# Fitting a small helical binder to a DUF2591 protein

This site poses a problem of mixed chemistry: exposed aromatic and aliphatic side chains lie among acidic ones, so a binder must cover oily patches while accommodating nearby negative charge. The target is a DUF2591 domain-containing protein from Candidatus Accumulibacter vicinus.

Target sequence: MKIKDLSGEALNYAVCVAEGNGGKLSTEGFVYYLHEGSEFLIFPDYLSWADGGPIIERECITITAYGEASDSPKNPDYWEACIHARDETIVMTGSSPLEAAMKCYVAYKIGDEVEIPEELR

Starting binder: YEELEEIIEKLLNPKNGEEIELELMDLLAKIMGKSSARSFMREATREILENGDNDPQGPKRVQLEFMVKILIKALGYEEVEEKIEKLIE

The predicted pose of the binder on its target:
Amino acid sequence: MKIKDLSGEALNYAVCVAEGNGGKLSTEGFVYYLHEGSEFLIFPDYLSWADGGPIIERECITITAYGEASDSPKNPDYWEACIHARDETIVMTGSSPLEAAMKCYVAYKIGDEVEIPEELR
Amino acid sequence: YEELEEIIEKLLNPKNGEEIELELMDLLAKIMGKSSARSFMREATREILENGDNDPQGPKRVQLEFMVKILIKALGYEEVEEKIEKLIE
């Protein structure tokens, strides 16, 4: 699945994989992983600031709001995120700062496509 | 209470700890909504991990206690005990 087309739980799953935690999917559709291979379960939500914010800061992700001039940044039409690697710049857009930033991170860590469980497609 | 400890001890000895915890998570989601349940579990889990891994089962025990306490407040002790006994059978 193309990174640009990810949203919601599919994007959350992809970020979980990019973080190196792998990822499992519960019957109710929660992304989770086992803490260090134990039976202790972690339920991340990388589309929340609590889980996504540290990634944005650690990876130095640039976030920009875009909107009509009369509506200014307070009412943007979409968000853009950028990662400036040595020889490349990765750019993604999204409906929220976190969506754009997390897409950018997944593209940086995994590439242009990621395998997503069929339940999340 | 000692009643809570008895419930937690039953949950710590199951063959399928992962499956049982997922069932408890699903029950929480039915009570408080999926978004709220995830937010609660994420916050509780992060606090547990930040405060240490002194006991290999310590984090799991604390996590189960958080979940069961909320379930008892919402459903009552007897209903929670009945549901848990069905899960571990």

All structures and binding effects here are computed, not measured. Each step mutates the current lead, initially the starting binder. Mutations arrive in groups, so none can be assigned sole credit or blame.

## Helix 3 and its neighbours

Step 1. Are lysine in place of Gly17 and phenylalanine in place of both Lys34 and Arg42 likely to reinforce the interaction?

Result: No, they likely undermine it. In helix 3, Lys34 hydrogen-bonds to the backbone of target Glu28 and Arg42 lies against target Asp51, acidic surroundings that probably suit phenylalanine poorly. The variant has no reliable pose to confirm this.

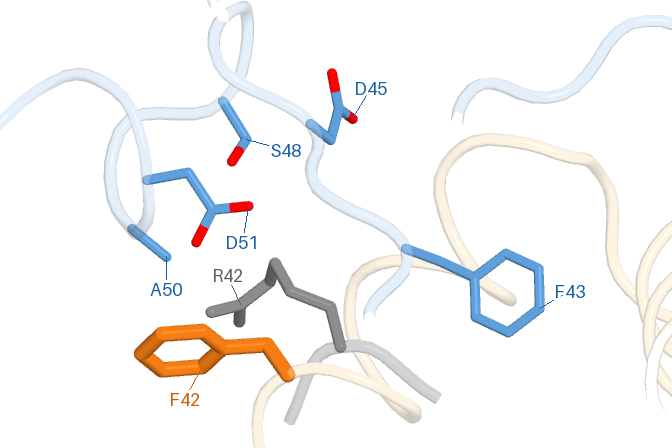
Phenylalanine in place of Arg42 near target Asp45 and Asp51, with the old side chain gray, the new one orange and target residues blue. The close-ups each come from a single predicted structure, whose polar contacts are dashed; the text counts only contacts that most of the models share.

Step 2. With methionine in place of Leu22 and proline in place of Arg38, is the binder predicted to hold more tightly?

Result: No, less tightly. Leu22, in helix 2, rests on target Tyr32, Leu41 and Phe43, while Arg38 forms salt bridges with target Glu9 and Asp45. The new pose is uncertain, but proline removes that charge and may distort helix 3.

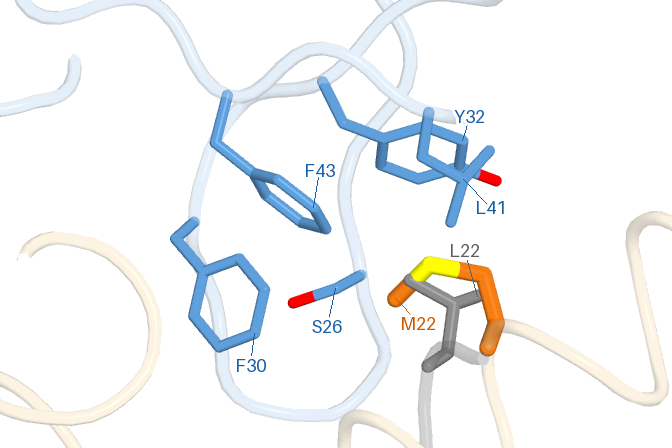
Methionine in place of Leu22 near target Tyr32, Leu41 and Phe43.

Step 3. Do tyrosine in place of both Arg38 and Arg46, and isoleucine in place of Leu49, leave predicted affinity intact?

Result: Yes, it stays about level, so the lead stands. The binder shifts, and Tyr38 trades arginine's salt bridges for a hydrogen bond to target Ser26 and packing that includes target Phe43. Ile49 loses target His35, and position 46 stays off the interface. Gains and losses may cancel.

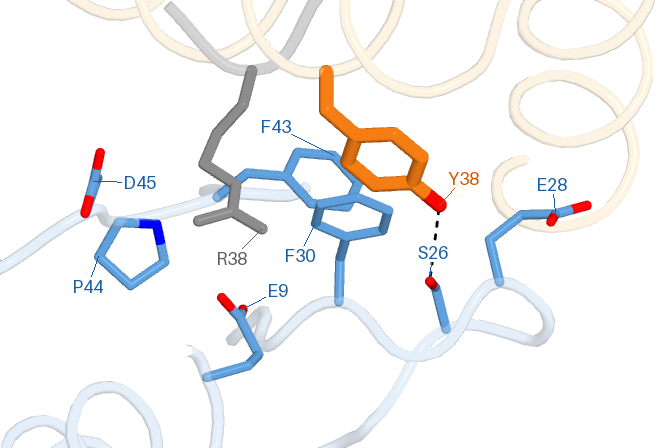
Tyrosine in place of Arg38 near target Ser26, Phe30 and Phe43.

Step 4. Aspartate in place of Lys34 and histidine in place of Gln63: keep or toss?

Result: Toss; predicted binding worsens. Aspartate puts negative charge near target Glu28, and histidine may not reproduce the hydrogen bond from Gln63, in helix 4, to the backbone of target Leu41. Without a dependable pose, both explanations are tentative.

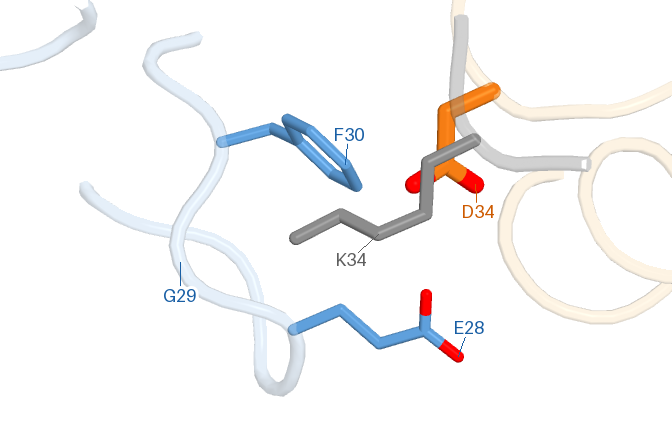
Aspartate in place of Lys34 near target Glu28, Gly29 and Phe30.

Step 5. Does glutamate in place of both Arg38 and Arg46 do anything to predicted binding?

Result: Yes, it weakens it. No convincing pose emerges. Arg46 has no steady partner, so the likelier cause is Glu38 repelling target Glu9 and Asp45, which arginine attracts.

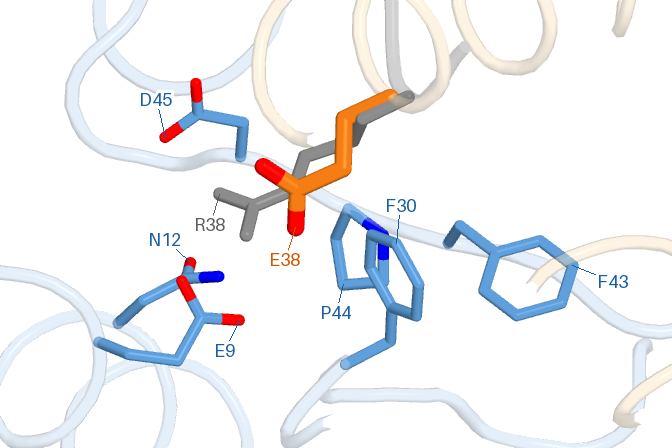
Glutamate in place of Arg38 near target Glu9 and Asp45.

## Around the target's Phe40 and Leu41

Step 6. Are phenylalanine in place of Leu22 and glutamate in place of both Arg42 and Lys60 likely to reinforce the interaction?

Result: No, they likely undermine it severely. Arg42 faces target Asp51 and Lys60 pairs with target Glu39, so both reversals could create repulsion. The ring at 22 may also crowd its site, though the pose is too uncertain to tell.

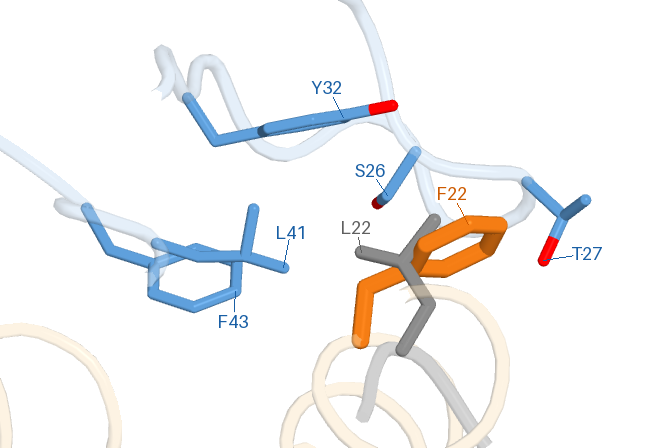
Phenylalanine in place of Leu22 near target Tyr32, Leu41 and Phe43.

Step 7. Is a variant with threonine in place of Glu18, isoleucine in place of Thr45 and valine in place of Gln63 predicted to bind more tightly?

Result: No, about as tightly, and it is set aside. Loop residue 18 loses its salt bridge to target Lys24, while Ile45 adds packing against target Ile42. Val63 cannot make glutamine's hydrogen bond to the backbone of target Leu41, but binder Glu21 now bonds there, perhaps compensating.

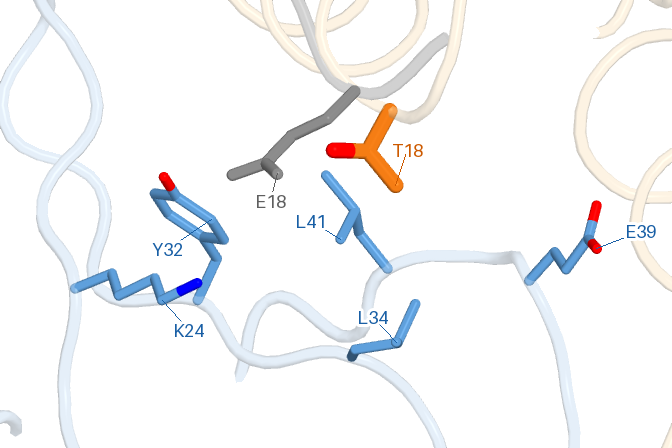
Threonine in place of Glu18 near target Lys24, Tyr32 and Leu41.

Step 8. Do tyrosine in place of Glu21 and glutamate in place of Gln63 leave predicted affinity intact?

Result: No, it drops. Both original residues touch target Leu41. The model cannot place this variant firmly, but added bulk at 21 or charge beside target Phe40 could be responsible. Losing glutamine alone seems insufficient, since step 7 tolerates valine.

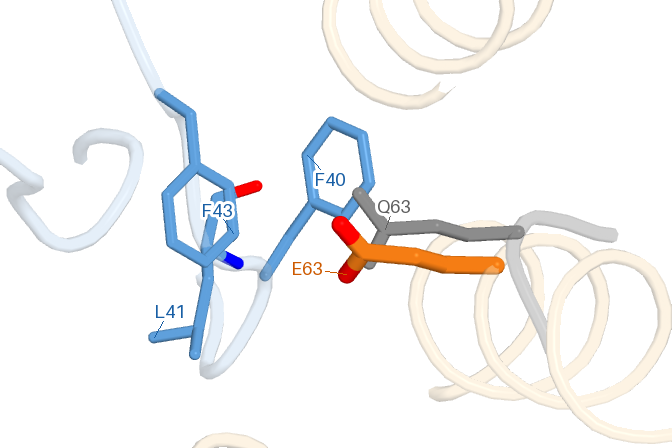
Glutamate in place of Gln63 near target Phe40 and Leu41.

Step 9. Glutamine in place of Glu18, methionine in place of Glu21 and isoleucine in place of Met25: keep or toss?

Result: Toss; modelled binding worsens, and the pose is unresolved. Step 7 manages without the charge at 18, so suspicion falls more on helix 2, where branched isoleucine may fit target Phe30 and Phe43 less well than flexible Met25.

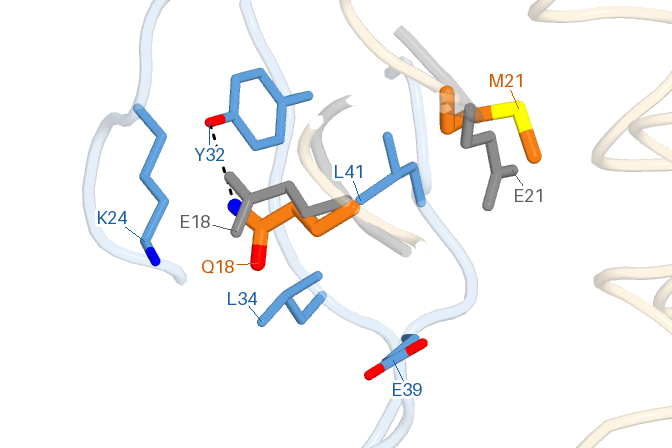
Glutamine in place of Glu18 and methionine in place of Glu21 near target Lys24, Tyr32 and Leu41.

Step 10. Do isoleucine in place of Met41 and leucine in place of Lys60 do anything to predicted binding?

Result: Not really, and the lead is unchanged. Ile41 only grazes target Phe43, but binder Arg42 moves against that ring. Leu60 exchanges the salt bridge with target Glu39 for packing on target Glu39 and Phe40, suggesting the charge is dispensable.

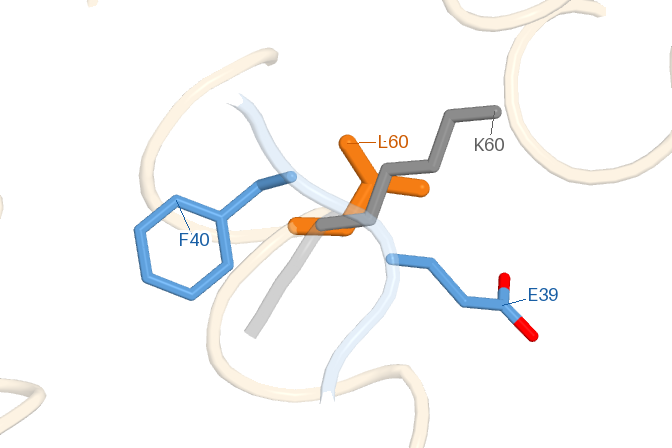
Leucine in place of Lys60 near target Glu39 and Phe40.

## The target's strands and adjoining loops

Step 11. Are proline in place of Glu2 and valine in place of Leu22 likely to reinforce the interaction?

Result: Yes, likely reinforced; this becomes the current lead. Position 2 is off the interface. Val22 keeps target Tyr32 and exchanges target Leu41 and Phe43 for Ser26. Binder Asp26 gains hydrogen bonds to target Ser26 and the Thr27 backbone, and no longer sits charge to charge with target Glu28. The shorter side chain may let helix 2 settle better.

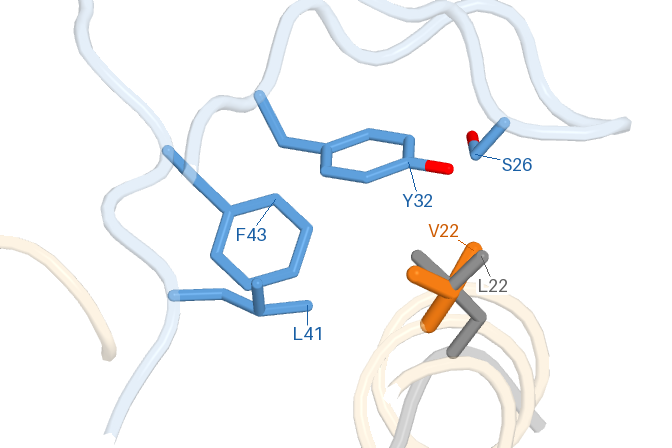
Valine in place of Leu22 near target Ser26, Tyr32, Leu41 and Phe43.

Step 12. With tyrosine in place of Arg38, methionine in place of Val62 and valine in place of Ile84, is the binder predicted to hold more tightly?

Result: Yes, more tightly, and all three carry forward. Only position 38 touches the target. Giving up a salt bridge to Glu9, it hydrogen-bonds to target Glu9, Asn12 and the Val31 backbone, while its ring packs among target Phe30, Phe43 and Pro44. Tyrosine sits differently in step 3, so its value probably depends on the surrounding sequence.

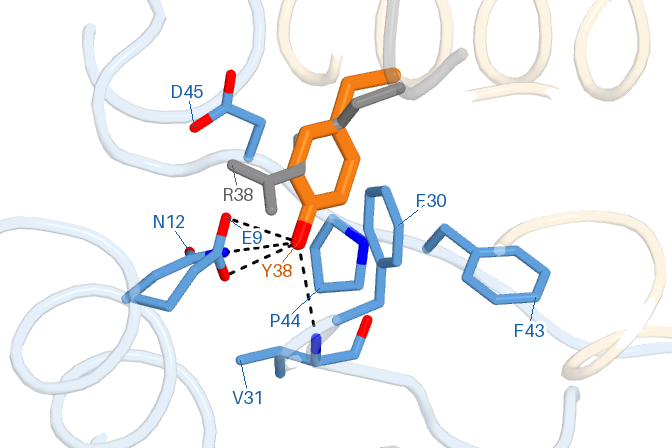
Tyrosine in place of Arg38 near target Glu9, Asn12, Phe30, Val31 and Phe43.

Step 13. Do glycine in place of Ala29 and lysine in place of Ser35 leave predicted affinity intact?

Result: It actually increases greatly, making this the current lead. Ser35 has no steady partner, whereas lysine reaches target Asp45 for a salt bridge and hydrogen-bonds to the backbone of target Leu47. Glycine largely gives up contact with target Phe30, and binder Ala37 now meets that ring, perhaps because the helices can approach more closely.

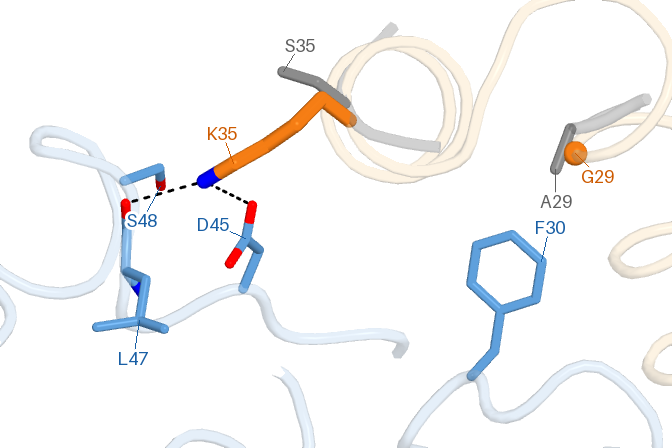
Lysine in place of Ser35 and glycine in place of Ala29 near target Phe30, Asp45 and Leu47.

## Side chains facing the aromatic rings

Step 14. Serine in place of Thr45 and isoleucine in place of Leu49: keep or toss?

Result: Either, as predicted binding is about the same; the lead stays. Both residues at 45 merely brush the target, and Ile49 retains target Phe40 while adding His35. This end of helix 3 seems tolerant of conservative changes.

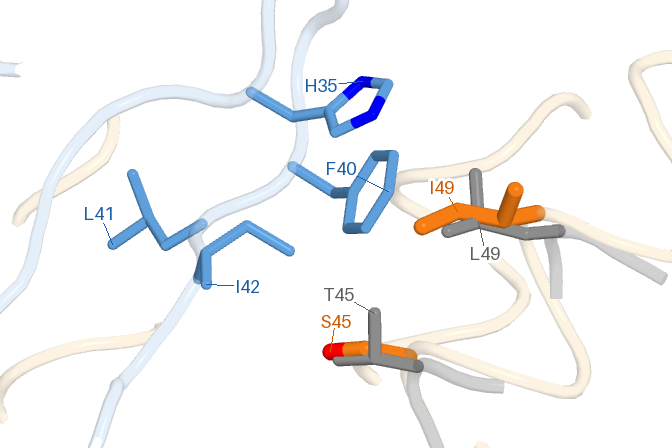
Isoleucine in place of Leu49 and serine in place of Thr45 near target His35, Phe40 and Ile42.

Step 15. Do alanine in place of Met25, leucine in place of Ile48 and asparagine in place of Glu89 do anything to predicted binding?

Result: Yes, they weaken it sharply. Ala25 keeps target Phe43 but loses Phe30, plausibly leaving a gap even though binder Met41 now touches that ring. Leu48 still meets target Phe40, and position 89 is off the interface.

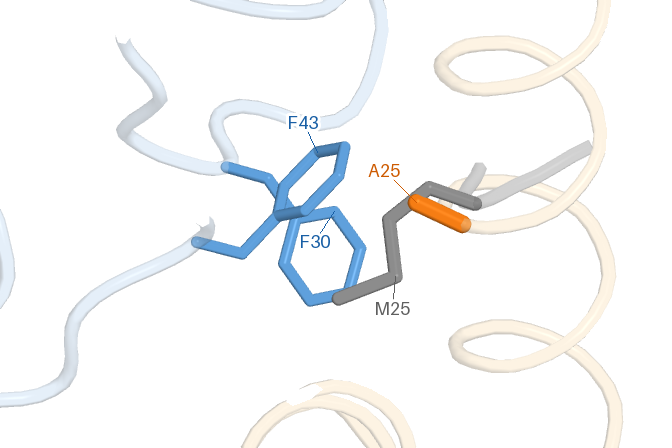
Alanine in place of Met25 near target Phe30 and Phe43.

Step 16. Are aspartate in place of Glu18 and alanine in place of Asp26 likely to reinforce the interaction?

Result: No, they likely leave it as is, and neither is adopted. Asp18 loses target Lys24, but binder Glu19 takes over the salt bridge. Ala26 forfeits the hydrogen bonds to target Ser26, Thr27 and Glu28; removing an acid beside Glu28 may offset that cost.

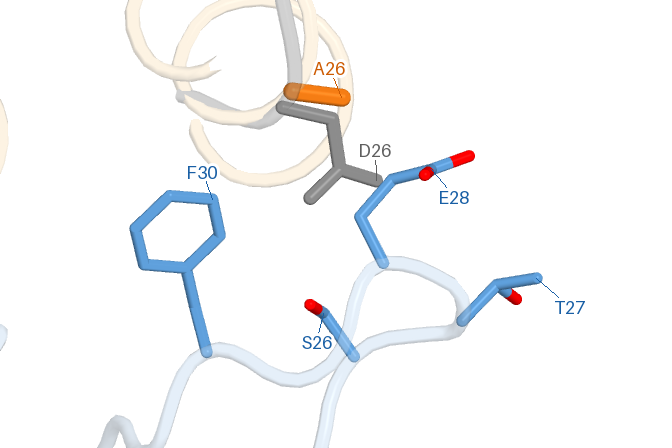
Alanine in place of Asp26 near target Ser26, Thr27 and Glu28.

Step 17. Is a variant with alanine in place of Val22 and methionine in place of Leu49 predicted to bind more tightly?

Result: No, far less tightly. Ala22 retains target Ser26 and Tyr32, and Met49 keeps target Phe40 and adds His35, so their contacts explain little. Elsewhere, binder Lys34 loses its hydrogen bonds to the backbone of target Glu28 and Gly29, and binder Ala37 leaves target Phe30. Alanine may be too small to position helix 2.

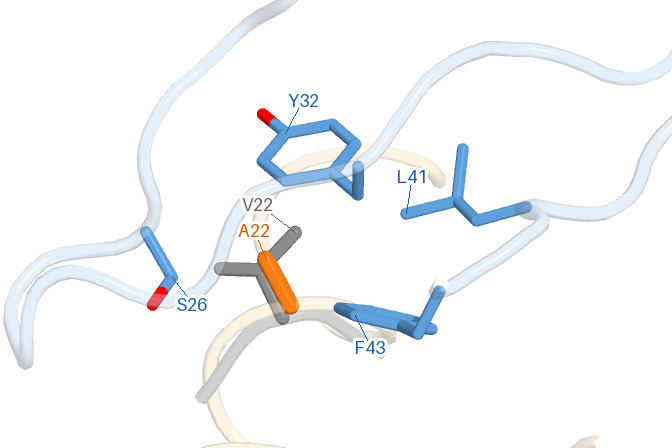
Alanine in place of Val22 near target Ser26 and Tyr32.

Step 18. Do phenylalanine in place of Gly29 and leucine in place of Ile48 leave predicted affinity intact?

Result: No, it drops steeply. Phe29 gains packing on target Phe30 and Phe43, yet binder Lys34 loses its backbone hydrogen bonds, suggesting the ring acts as a wedge. Leu48 loses target Phe40 and also appears in step 15, so it may share responsibility.

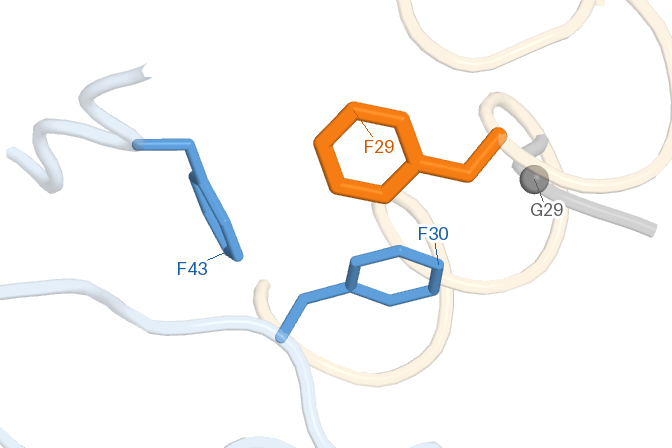
Phenylalanine in place of Gly29 near target Phe30 and Phe43.

## The whole interface

The best design comes from step 13 and is predicted to bind far better than the start, with a confidently modelled interface. It carries Pro2, Val22, Gly29, Lys35, Tyr38, Met62 and Val84.

Final binder: YPELEEIIEKLLNPKNGEEIEVELMDLLGKIMGKKSAYSFMREATREILENGDNDPQGPKRMQLEFMVKILIKALGYEEVEEKVEKLIE

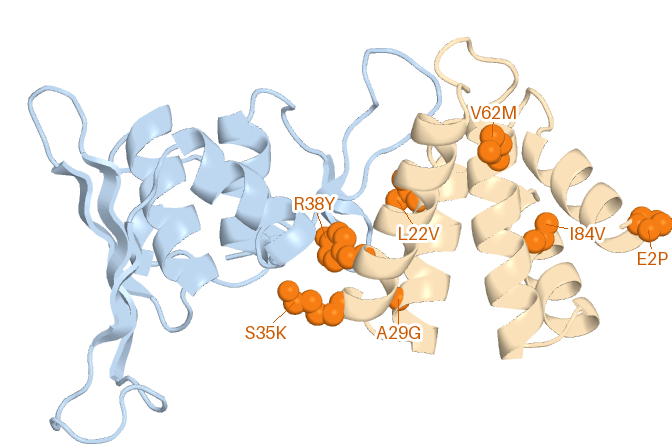
The final complex, with the target pale blue, the binder pale orange and side chains that differ from the start as orange spheres.

The predictions favor covering target Phe30 and Phe43 with binder Met25, Ala37, Tyr38 and Met41, with the tyrosine's hydroxyl also serving nearby polar groups. Size appears to matter in helix 2: valine at 22 and very little bulk at 29. Binder Ile48, Leu49, Pro59 and Gln63 cover target Phe40.

Around this core, they favor positive charge: binder Lys30 for target Glu28, Lys34 for target Glu9 and the neighbouring loop backbone, Lys35 for target Asp45, and Arg42 for target Asp51. Binder positions 18, 26 and 45 look more forgiving.

Though no mutation is tested alone, the predictions argue against acids at binder positions 34, 38, 42, 60 and 63, proline at 38, large rings at 22 or 29, alanine at 22 or 25, and possibly leucine at 48.